# Fitting a nanobody to an Immunity protein 35 domain

A surface that mixes exposed hydrocarbon with charged side chains and backbone polar groups poses a double problem: a binder must cover the greasy parts while replacing the hydrogen bonds that the polar parts made with water. The site studied here, on a bacterial Immunity protein 35 domain-containing protein, was such a surface. All structures and binding effects described below were predicted by computation, not measured.

Target sequence: MVTRNQARHLVRSQLKGCTAEIGCEVEIIDSATLERPLGWVFFYQSREFLLTGNSSSRLAGNAPLIVNRHSGRISVTGTAEPVEEYIARYEASLASGAD

Starting nanobody (VHH) sequence: QVQLVESGGALVQPGGSLRLSCAASGFTSKIDATRWYRQAPGKEREWVAAILAYNGITTYEDSVKGRFTISRDDARNTVYLQMNSLKPEDTAVYYCAALVVGASPGGGGYEVYEHWGQGTQVTVSS

The two are predicted to dock like this:
């Protein structure tokens, strides 16, 4: 099992690659983090948007990341539906034994 | 209920210093970032400086770098803007704004809420 702080660290490590792919620094939005029995859902946004409010810096495809508390595995959600729908599908996949 | 109150604005001579305060009250959610803006007469409001709650990272608009310093006091729920080496072109009403980010149950991940203070006047003249 992982702790919330360990899960956050795993997500931050994965998001470091966003600088290379998106060309900007990102921050985990701790105030928006959701805790569920399975683990946590982390949200992130560009550092520049958080600092300046410049709408051109606001990320639009920044899908939240689920961390399973037992495995530490990171799963990427989406931005097309409410985050609760992605969480529900993820939870259902675990119950059915699907990977 | 949610309130930001700026204070510390005054008339000062060029080269002088002021410290502005942005005191927050009534917030039930953590403030994720605090930003300072200013608006001179007849001009658009412009971003000046900001500080993130998560890690204390600060940034500044180029014309104030090295002269202005943003800091925070979590015990007082207050963010400060220390303004040194003031110039006539710094004359403006200064506003603070608080960014609060919350999870969105309806989709898209989260919602962004901005709260604004009333402003405090800074005048730099001989």

Residues are numbered sequentially along each chain, not by an antibody scheme. Target residues are labelled as such; all others belong to the binder, whose three binding loops are CDR1, CDR2 and CDR3. Each trial was built from, and compared with, the best design so far, called the working design.

## Trial 1: Ala50Arg

Ala50 in CDR2, which rested against target Leu51, was replaced by arginine. The variant was predicted to bind much less tightly than the starting design and was discarded. No reliable pose emerged, probably because a long, charged side chain could not fit where a methyl group had met the target.

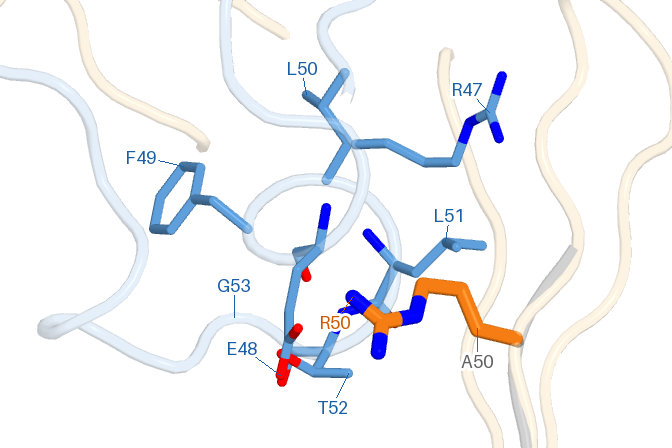
Ala50Arg is overlaid on the earlier pose near target Leu50, Leu51 and Thr52, with the old side chain gray, the new one orange and target residues blue. These views use one predicted model apiece and draw its polar contacts as dashes; only those that persist from model to model count as bonds in the text.

## Trial 2: Arg35Glu

Arg35 in CDR1 hydrogen-bonded to the backbone of target Phe49, Leu50 and Leu51, near the end of a helix, and lay against target Leu51 and Thr52. With glutamate in its place, predicted binding fell steeply, and arginine was kept. The complex could not be modelled with confidence. Arginine can donate hydrogen bonds to the free carbonyls at a helix end, whereas glutamate would presumably be repelled by them.

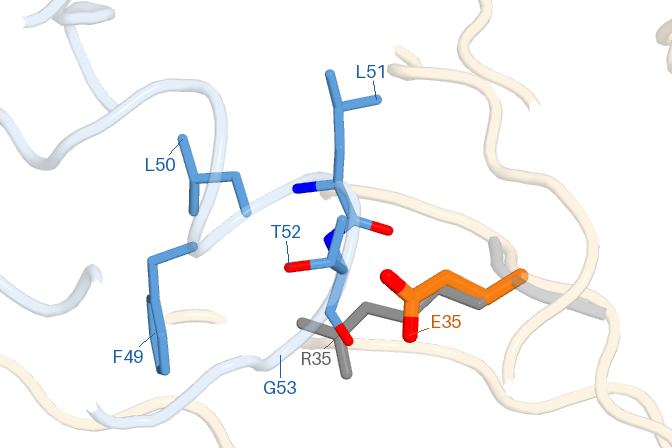
Arg35Glu is overlaid on the earlier pose beside target Phe49 through Gly53.

## Trial 3: Gly108Pro

Gly108 in CDR3, which only grazed target Thr79, Glu81 and Pro82, became proline. As a variant of the working design, Gly108Pro was a stronger predicted binder, and it was carried forward. Pro108 made only faint contact with target Phe43 and Val83, too little to explain the gain. Its ring may instead have restricted the loop to a shape suited to binding.

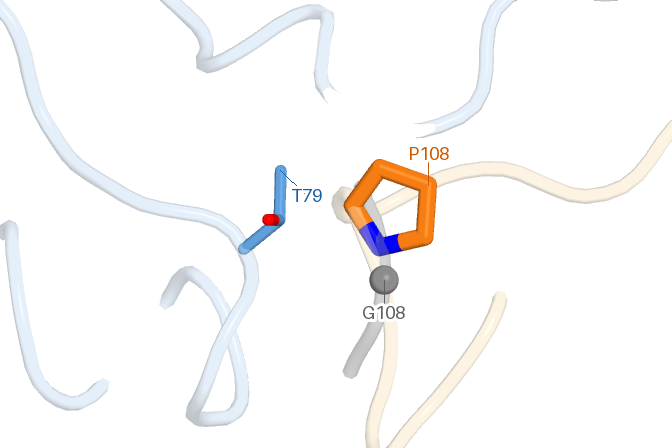
Gly108Pro is shown with target Thr79.

## Trial 4: Gly106Arg

Arginine replaced Gly106, a CDR3 residue at the fringe of target Pro82. All told, the variant bound more weakly in the model and was set aside. Arg106 still only brushed that proline, while the backbone hydrogen bond between Gly107 and target Val83 disappeared. In this version of the loop, glycine's flexibility may have helped its neighbour reach the target.

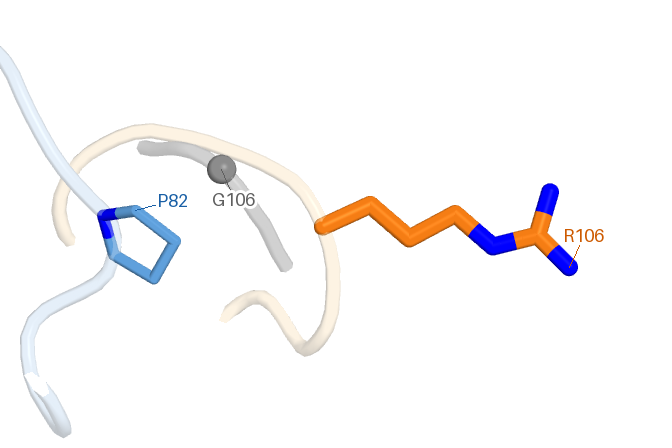
Gly106Arg is shown beside target Pro82.

## Trial 5: Arg35Ser/Leu52Tyr/Val101Pro/Pro108Leu

These edits replaced the helix-binding Arg35; Leu52, which contacted target Glu27, Arg47, Leu50 and Leu51; Val101, which met target Ile29; and Pro108, which skimmed target Phe43 and Val83. In this binder, the combination greatly reduced predicted binding and was rejected. It gave no dependable pose. Losing the arginine's hydrogen bonds was a plausible cause, but the effects could not be separated.

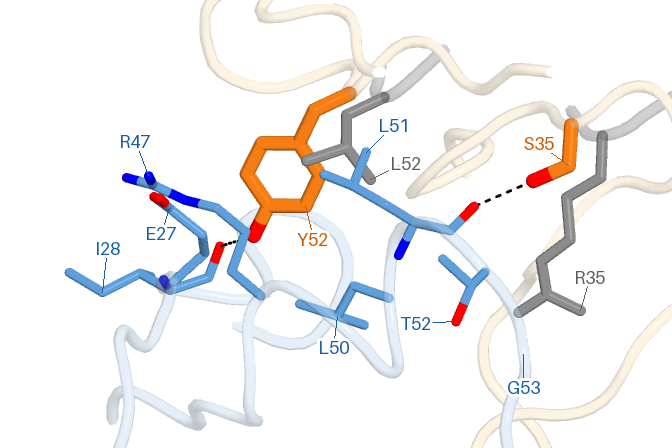
Leu52Tyr and Arg35Ser are shown with target Glu27, Arg47, Leu50 and Leu51.

## Trial 6: Arg35Tyr/Gly109Met/Tyr110Ser/Val112Leu

Here Arg35 changed along with three CDR3 residues. Gly109 lightly touched target Phe43 and Val83, and Val112 met target Phe49. Tyr110 lay against target Ile29 and Phe43 and hydrogen-bonded to target Gln45 and Asn62. The variant was expected to bind far less tightly than the working design and was dropped. Its placement was uncertain, perhaps because two well-connected side chains, Arg35 and Tyr110, were lost together.

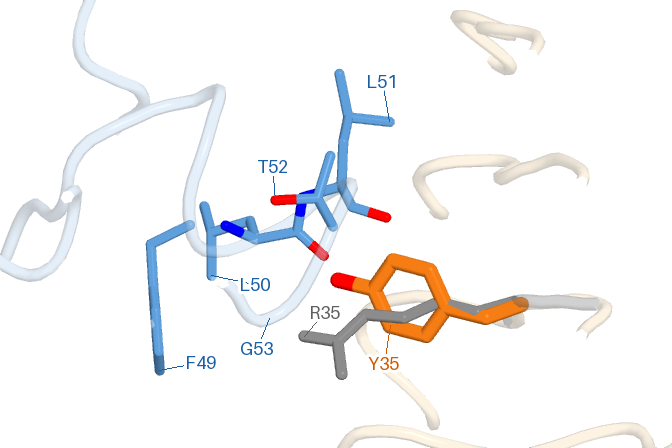
Arg35Tyr is overlaid on the earlier pose near target Phe49 through Gly53.

## Trial 7: Arg35Tyr

The tyrosine edit was next made alone, replacing the arginine that bonded to the target helix. With Arg35Tyr in place, computed binding fell sharply, and the working design stood. Again no credible pose was found, so this edit sufficed for a large loss without the CDR3 changes. A hydroxyl on a rigid ring probably could not reproduce arginine's spread of hydrogen-bond donors.

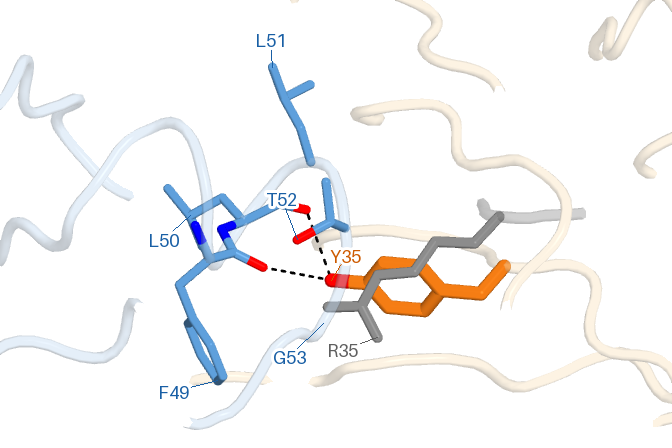
Arg35Tyr is shown with target Phe49, Leu50, Leu51 and Thr52.

## Trial 8: Asp32Trp

Asp32 in CDR1, which hydrogen-bonded to target Ser31, became tryptophan. The variant was a much weaker predicted binder than the working design and was not retained. Without a trustworthy pose, the cause could only be inferred: the indole removed a hydrogen-bond acceptor and added considerable bulk.

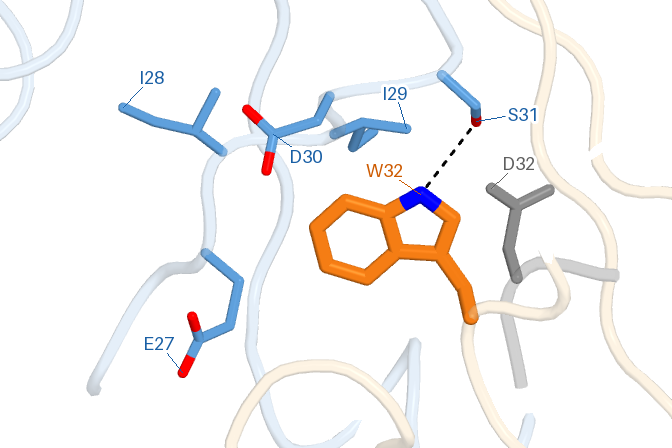
Asp32Trp is shown beside target Glu27 through Ser31.

## Trial 9: Val101Ile

Val101 in CDR3, which sat against target Ile29, was enlarged by one carbon to isoleucine. Overall, the variant was computed to bind more strongly, and it became the working design. Ile101 kept that contact and recovered a backbone hydrogen bond to target Ser31 seen in the starting design, while Ala103 gained contact with target Ala32. The extra carbon likely improved the fit while preserving valine's branching next to the backbone, at the β-carbon.

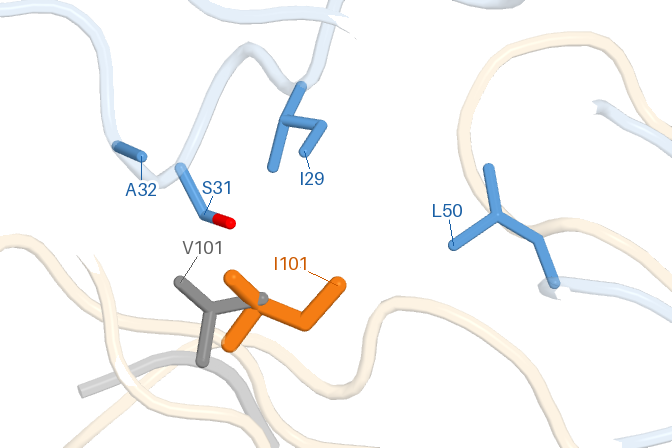
Val101Ile is shown among target Ile29, Ser31, Ala32 and Leu50.

## Trial 10: Asp32Tyr

Tyrosine replaced Asp32, the partner of target Ser31. In this binder, the edit severely reduced predicted binding, so aspartate stayed. Tyr32 hydrogen-bonded to the backbone of target Ile28 and contacted target Ile29 and Leu50, but gave up the serine bond. Tyr54 also left target Ile29, and Tyr37 lost its bond to the backbone of target Thr52. The ring apparently won its contacts at the expense of the surrounding interface.

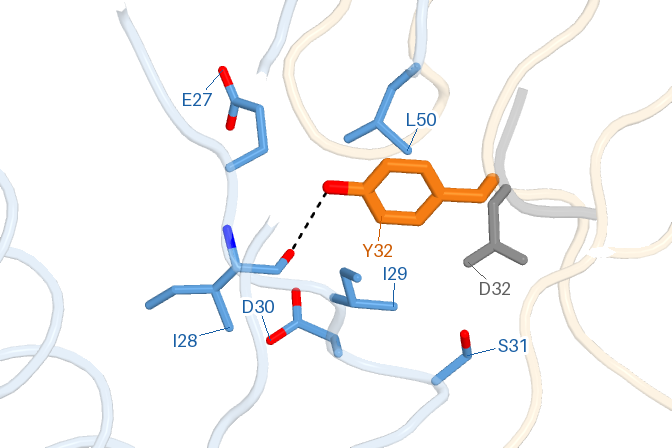
Asp32Tyr is shown with target Ile28, Ile29, Ser31 and Leu50.

## Trial 11: Ile101Leu

Ile101, which touched target Ile29 and bonded through its backbone to target Ser31, was exchanged for its isomer leucine. The variant was predicted to bind far less tightly and was discarded. Leu101 reached target Ile29 and Leu50, and Tyr54 shifted from target Ile29 to target Arg8. The serine bond vanished, as did the Ala103 contact with target Ala32 and the Gly107 bond to target Val83. Moving the branch outward seemed to have unsettled CDR3.

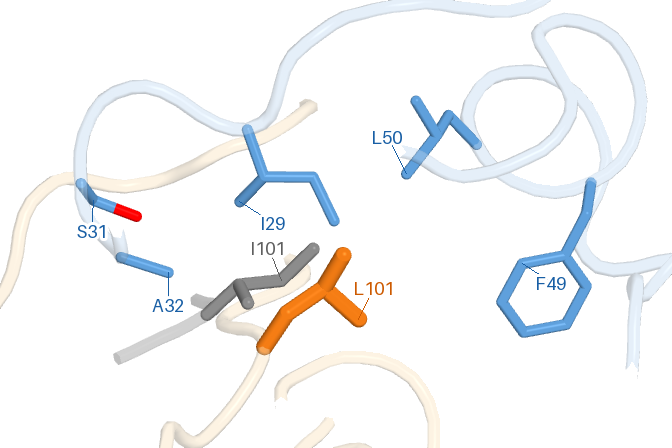
Ile101Leu is shown with target Ile29, Ser31, Ala32 and Leu50.

## Trial 12: Leu52Ile

The reverse exchange was made at Leu52 in CDR2, which contacted target Glu27, Leu50 and Leu51. With isoleucine there, modelled binding fell greatly, and leucine was kept. Ile52 held both leucines but not the glutamate. Although Tyr110 gained hydrogen bonds to target Tyr44, Arg58 and Asn62, the links from Tyr37, Ala103 and Gly107 to target Thr52, Ala32 and Val83, respectively, were lost. The altered branching may have changed how the whole binder sat.

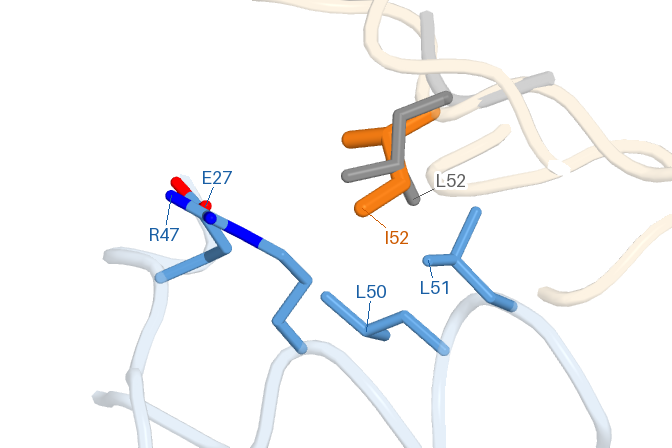
Leu52Ile is shown among target Glu27, Arg47, Leu50 and Leu51.

## Trial 13: Arg35Asn/Ile57Leu/Pro108Asn/Gly109Asp

This trial altered Arg35 at the target helix, Ile57 against target Arg47, and Pro108 and Gly109, both marginally in contact with target Phe43 and Val83. The result was a far weaker predicted binder, and none of the edits was kept. As with the earlier replacements of Arg35, no convincing pose appeared. Asparagine was probably too short to stand in for arginine, though the other edits may have contributed.

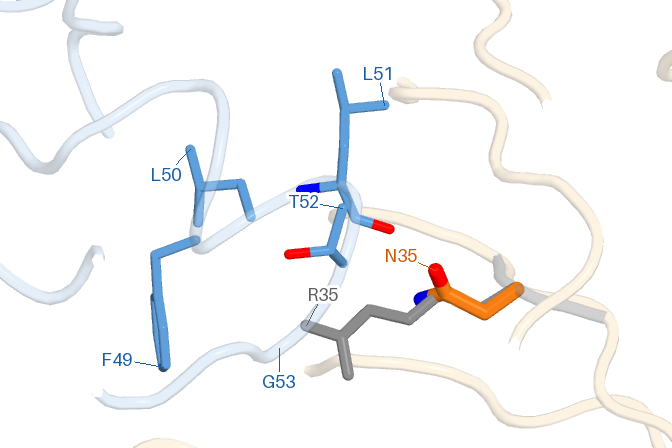
Arg35Asn is overlaid on the earlier pose beside target Phe49 through Gly53.

## Trial 14: Ala33Val/Ala103Pro/Gly106Arg/Gly107Ser

Before these edits, Ala33 in CDR1 scarcely reached target Leu50, and Ala103 rested on target Ala32. The backbones of Gly106 and Gly107 bonded to target Glu84 and Val83, respectively. All told, the variant bound more strongly in the prediction, and all four edits were carried forward.

Val33 now pressed against target Leu50, and Pro103 covered target Ala32 and Leu34. Ser107 preserved the backbone bond, whereas Arg106 only grazed target Pro82 and Glu84. The unchanged Pro105 gained contact with target Leu34 and backbone bonds to target Val83 and Glu84. These gains apparently outweighed the contacts that Tyr37, Tyr54 and Leu99 lost with target Thr52, Glu27 and Leu50. No single edit could be credited, and Gly106Arg had been unfavorable alone.

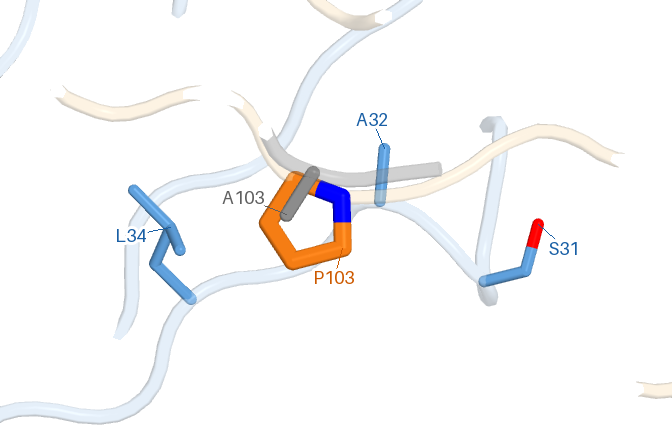
Ala103Pro is shown with target Ser31, Ala32 and Leu34.

## Trial 15: Asp32Glu/Tyr54Thr/Ile101Thr/Pro105Leu

These edits replaced Asp32, bonded to target Ser31; Tyr54 and Ile101, both against target Ile29; and Pro105, which engaged target Leu34, Val83 and Glu84. Together they greatly reduced computed binding and were rejected. Glu32 and Thr101 each touched target Ile29 and hydrogen-bonded to target Ser31, while Thr54 bonded to target Arg8 and Asp30. However, Leu105 made no lasting contact, and Pro103 and Ser107 lost their hold. The new polar contacts seemingly could not compensate for releasing this stretch of CDR3.

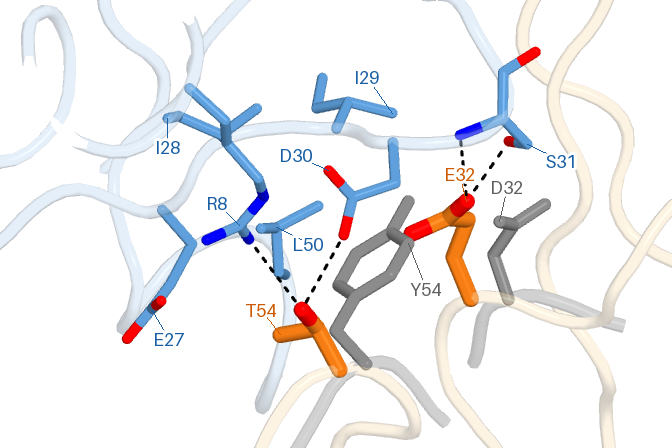
Tyr54Thr and Asp32Glu are shown with target Arg8, Ile29, Asp30 and Ser31.

## Trial 16: Asp32Leu

Leucine, similar in shape to aspartate but nonpolar, replaced Asp32 opposite target Ser31. The variant was expected to bind much less tightly and was dropped. It could not be placed reliably on the target, which suggested that this position depended on polar chemistry as well as modest size.

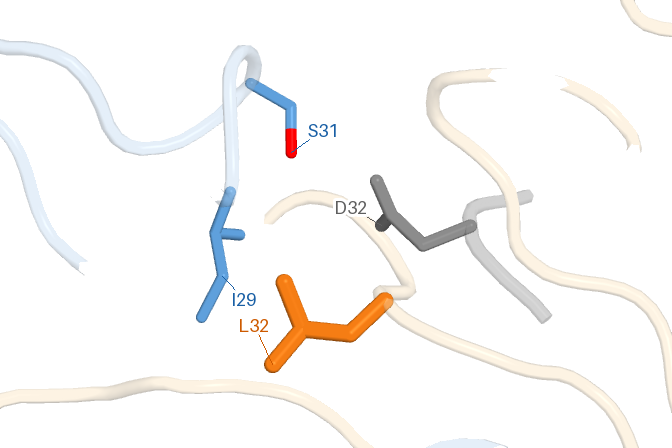
Asp32Leu is shown beside target Ile29 and Ser31.

## Trial 17: Leu52Tyr

Leu52, now in contact with target Glu27 and Leu51, became tyrosine. With this edit in place, predicted binding fell, and leucine remained. Tyr52 kept the glutamate contact and bonded to the backbone of target Ile28, but left target Leu51. Val33 gained contact with that leucine, while framework residue Trp47 lost its hydrogen bond to the leucine's backbone, and Tyr54 moved from target Ile29 to target Arg8. The larger ring probably displaced its neighbours.

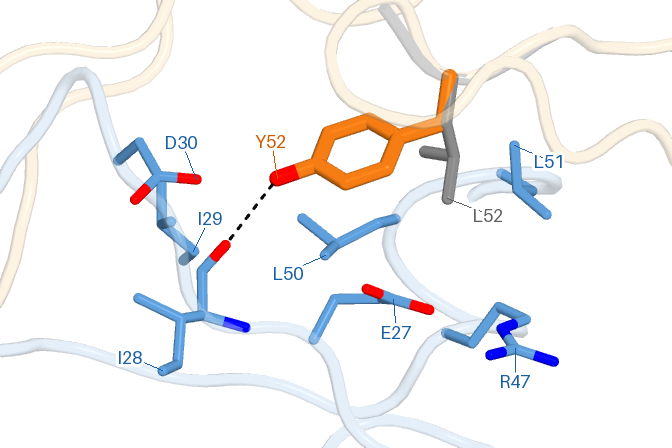
Leu52Tyr is shown with target Glu27, Ile28, Ile29 and Leu51.

## Trial 18: Ile101Asn

Asparagine replaced Ile101, which lay against target Ile29. As a variant of the working design, Ile101Asn was a much weaker binder in the model and was set aside. Asn101 kept that contact and made backbone hydrogen bonds to target Ser31 and Ala32. Yet Tyr54 again traded target Ile29 for target Arg8, and Pro105 lost its links to target Leu34 and Val83. A polar amide was likely a poor partner for the hydrocarbon here, despite the added bonds.

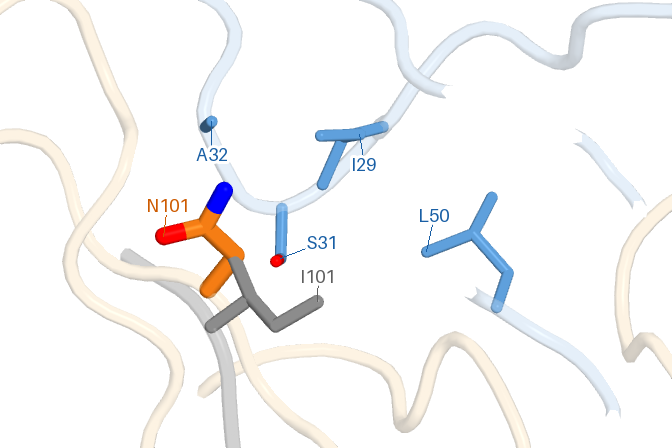
Ile101Asn is shown among target Ile29, Ser31, Ala32 and Leu50.

## Trial 19: Arg106Lys

Arg106, in glancing contact with target Pro82 and Glu84, became lysine. On balance, the variant was predicted to bind about as well, and the working design kept arginine. Lys106 brushed the same residues, and Arg35 lost its contact with target Thr52 at no evident cost. The two cations appeared interchangeable at this peripheral position.

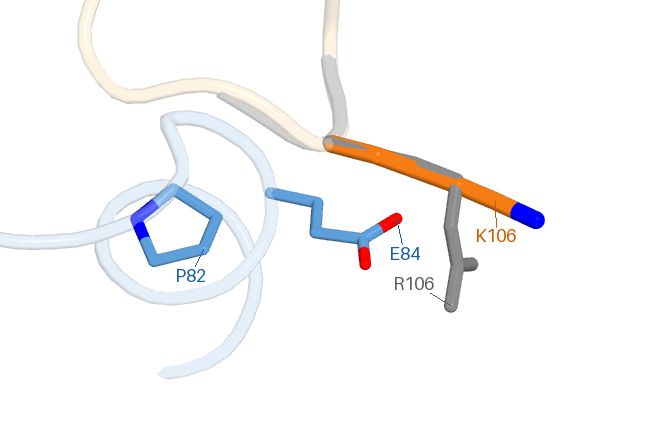
Arg106Lys is shown with target Pro82 and Glu84.

## The resulting design

The best design was that of trial 14, which differed from the start by Ala33Val/Val101Ile/Ala103Pro/Gly106Arg/Gly107Ser/Gly108Pro. It was predicted to bind far more strongly than the starting nanobody, and its interface was modelled with confidence.

Final sequence: QVQLVESGGALVQPGGSLRLSCAASGFTSKIDVTRWYRQAPGKEREWVAAILAYNGITTYEDSVKGRFTISRDDARNTVYLQMNSLKPEDTAVYYCAALVIGPSPRSPGYEVYEHWGQGTQVTVSS

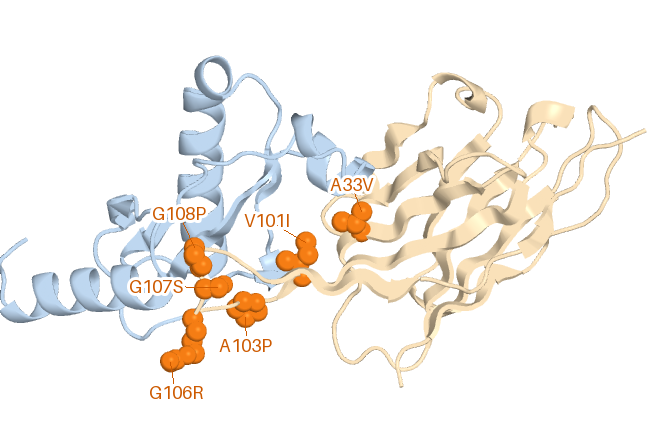
The whole final complex is shown with the target pale blue, the binder pale orange and the side chains that differ from the start as orange spheres.

## What the target asked of a binder

The predictions favored two polar anchors in CDR1: Arg35, donating hydrogen bonds to the backbone of target Phe49 through Leu51, and the short carboxylate of Asp32, facing target Ser31. Every variant that replaced either suffered a large predicted loss.

Around these anchors, the models favored hydrophobic side chains of particular shapes. Target Leu50 and Leu51 were met by valine at binder position 33, a small alanine at 50 and leucine at 52, where isoleucine and tyrosine both did worse. Target Ile29 was best served by a nonpolar, β-branched residue at 101, isoleucine above valine. Tyr54 and Tyr110 also covered it, although neither was edited alone.

In CDR3, the predictions favored proline at 108 and a proline-rich loop that laid Pro103 and Pro105 against target Leu34, with the backbone of Pro105 and Ser107 bonded to the target helix at Val83 and Glu84. Position 106 accepted either arginine or lysine in that setting. The changes to avoid were a long, charged residue at 50, aromatic or nonpolar residues at 32, leucine or asparagine at 101, and edits that added local hydrogen bonds while loosening CDR3 elsewhere.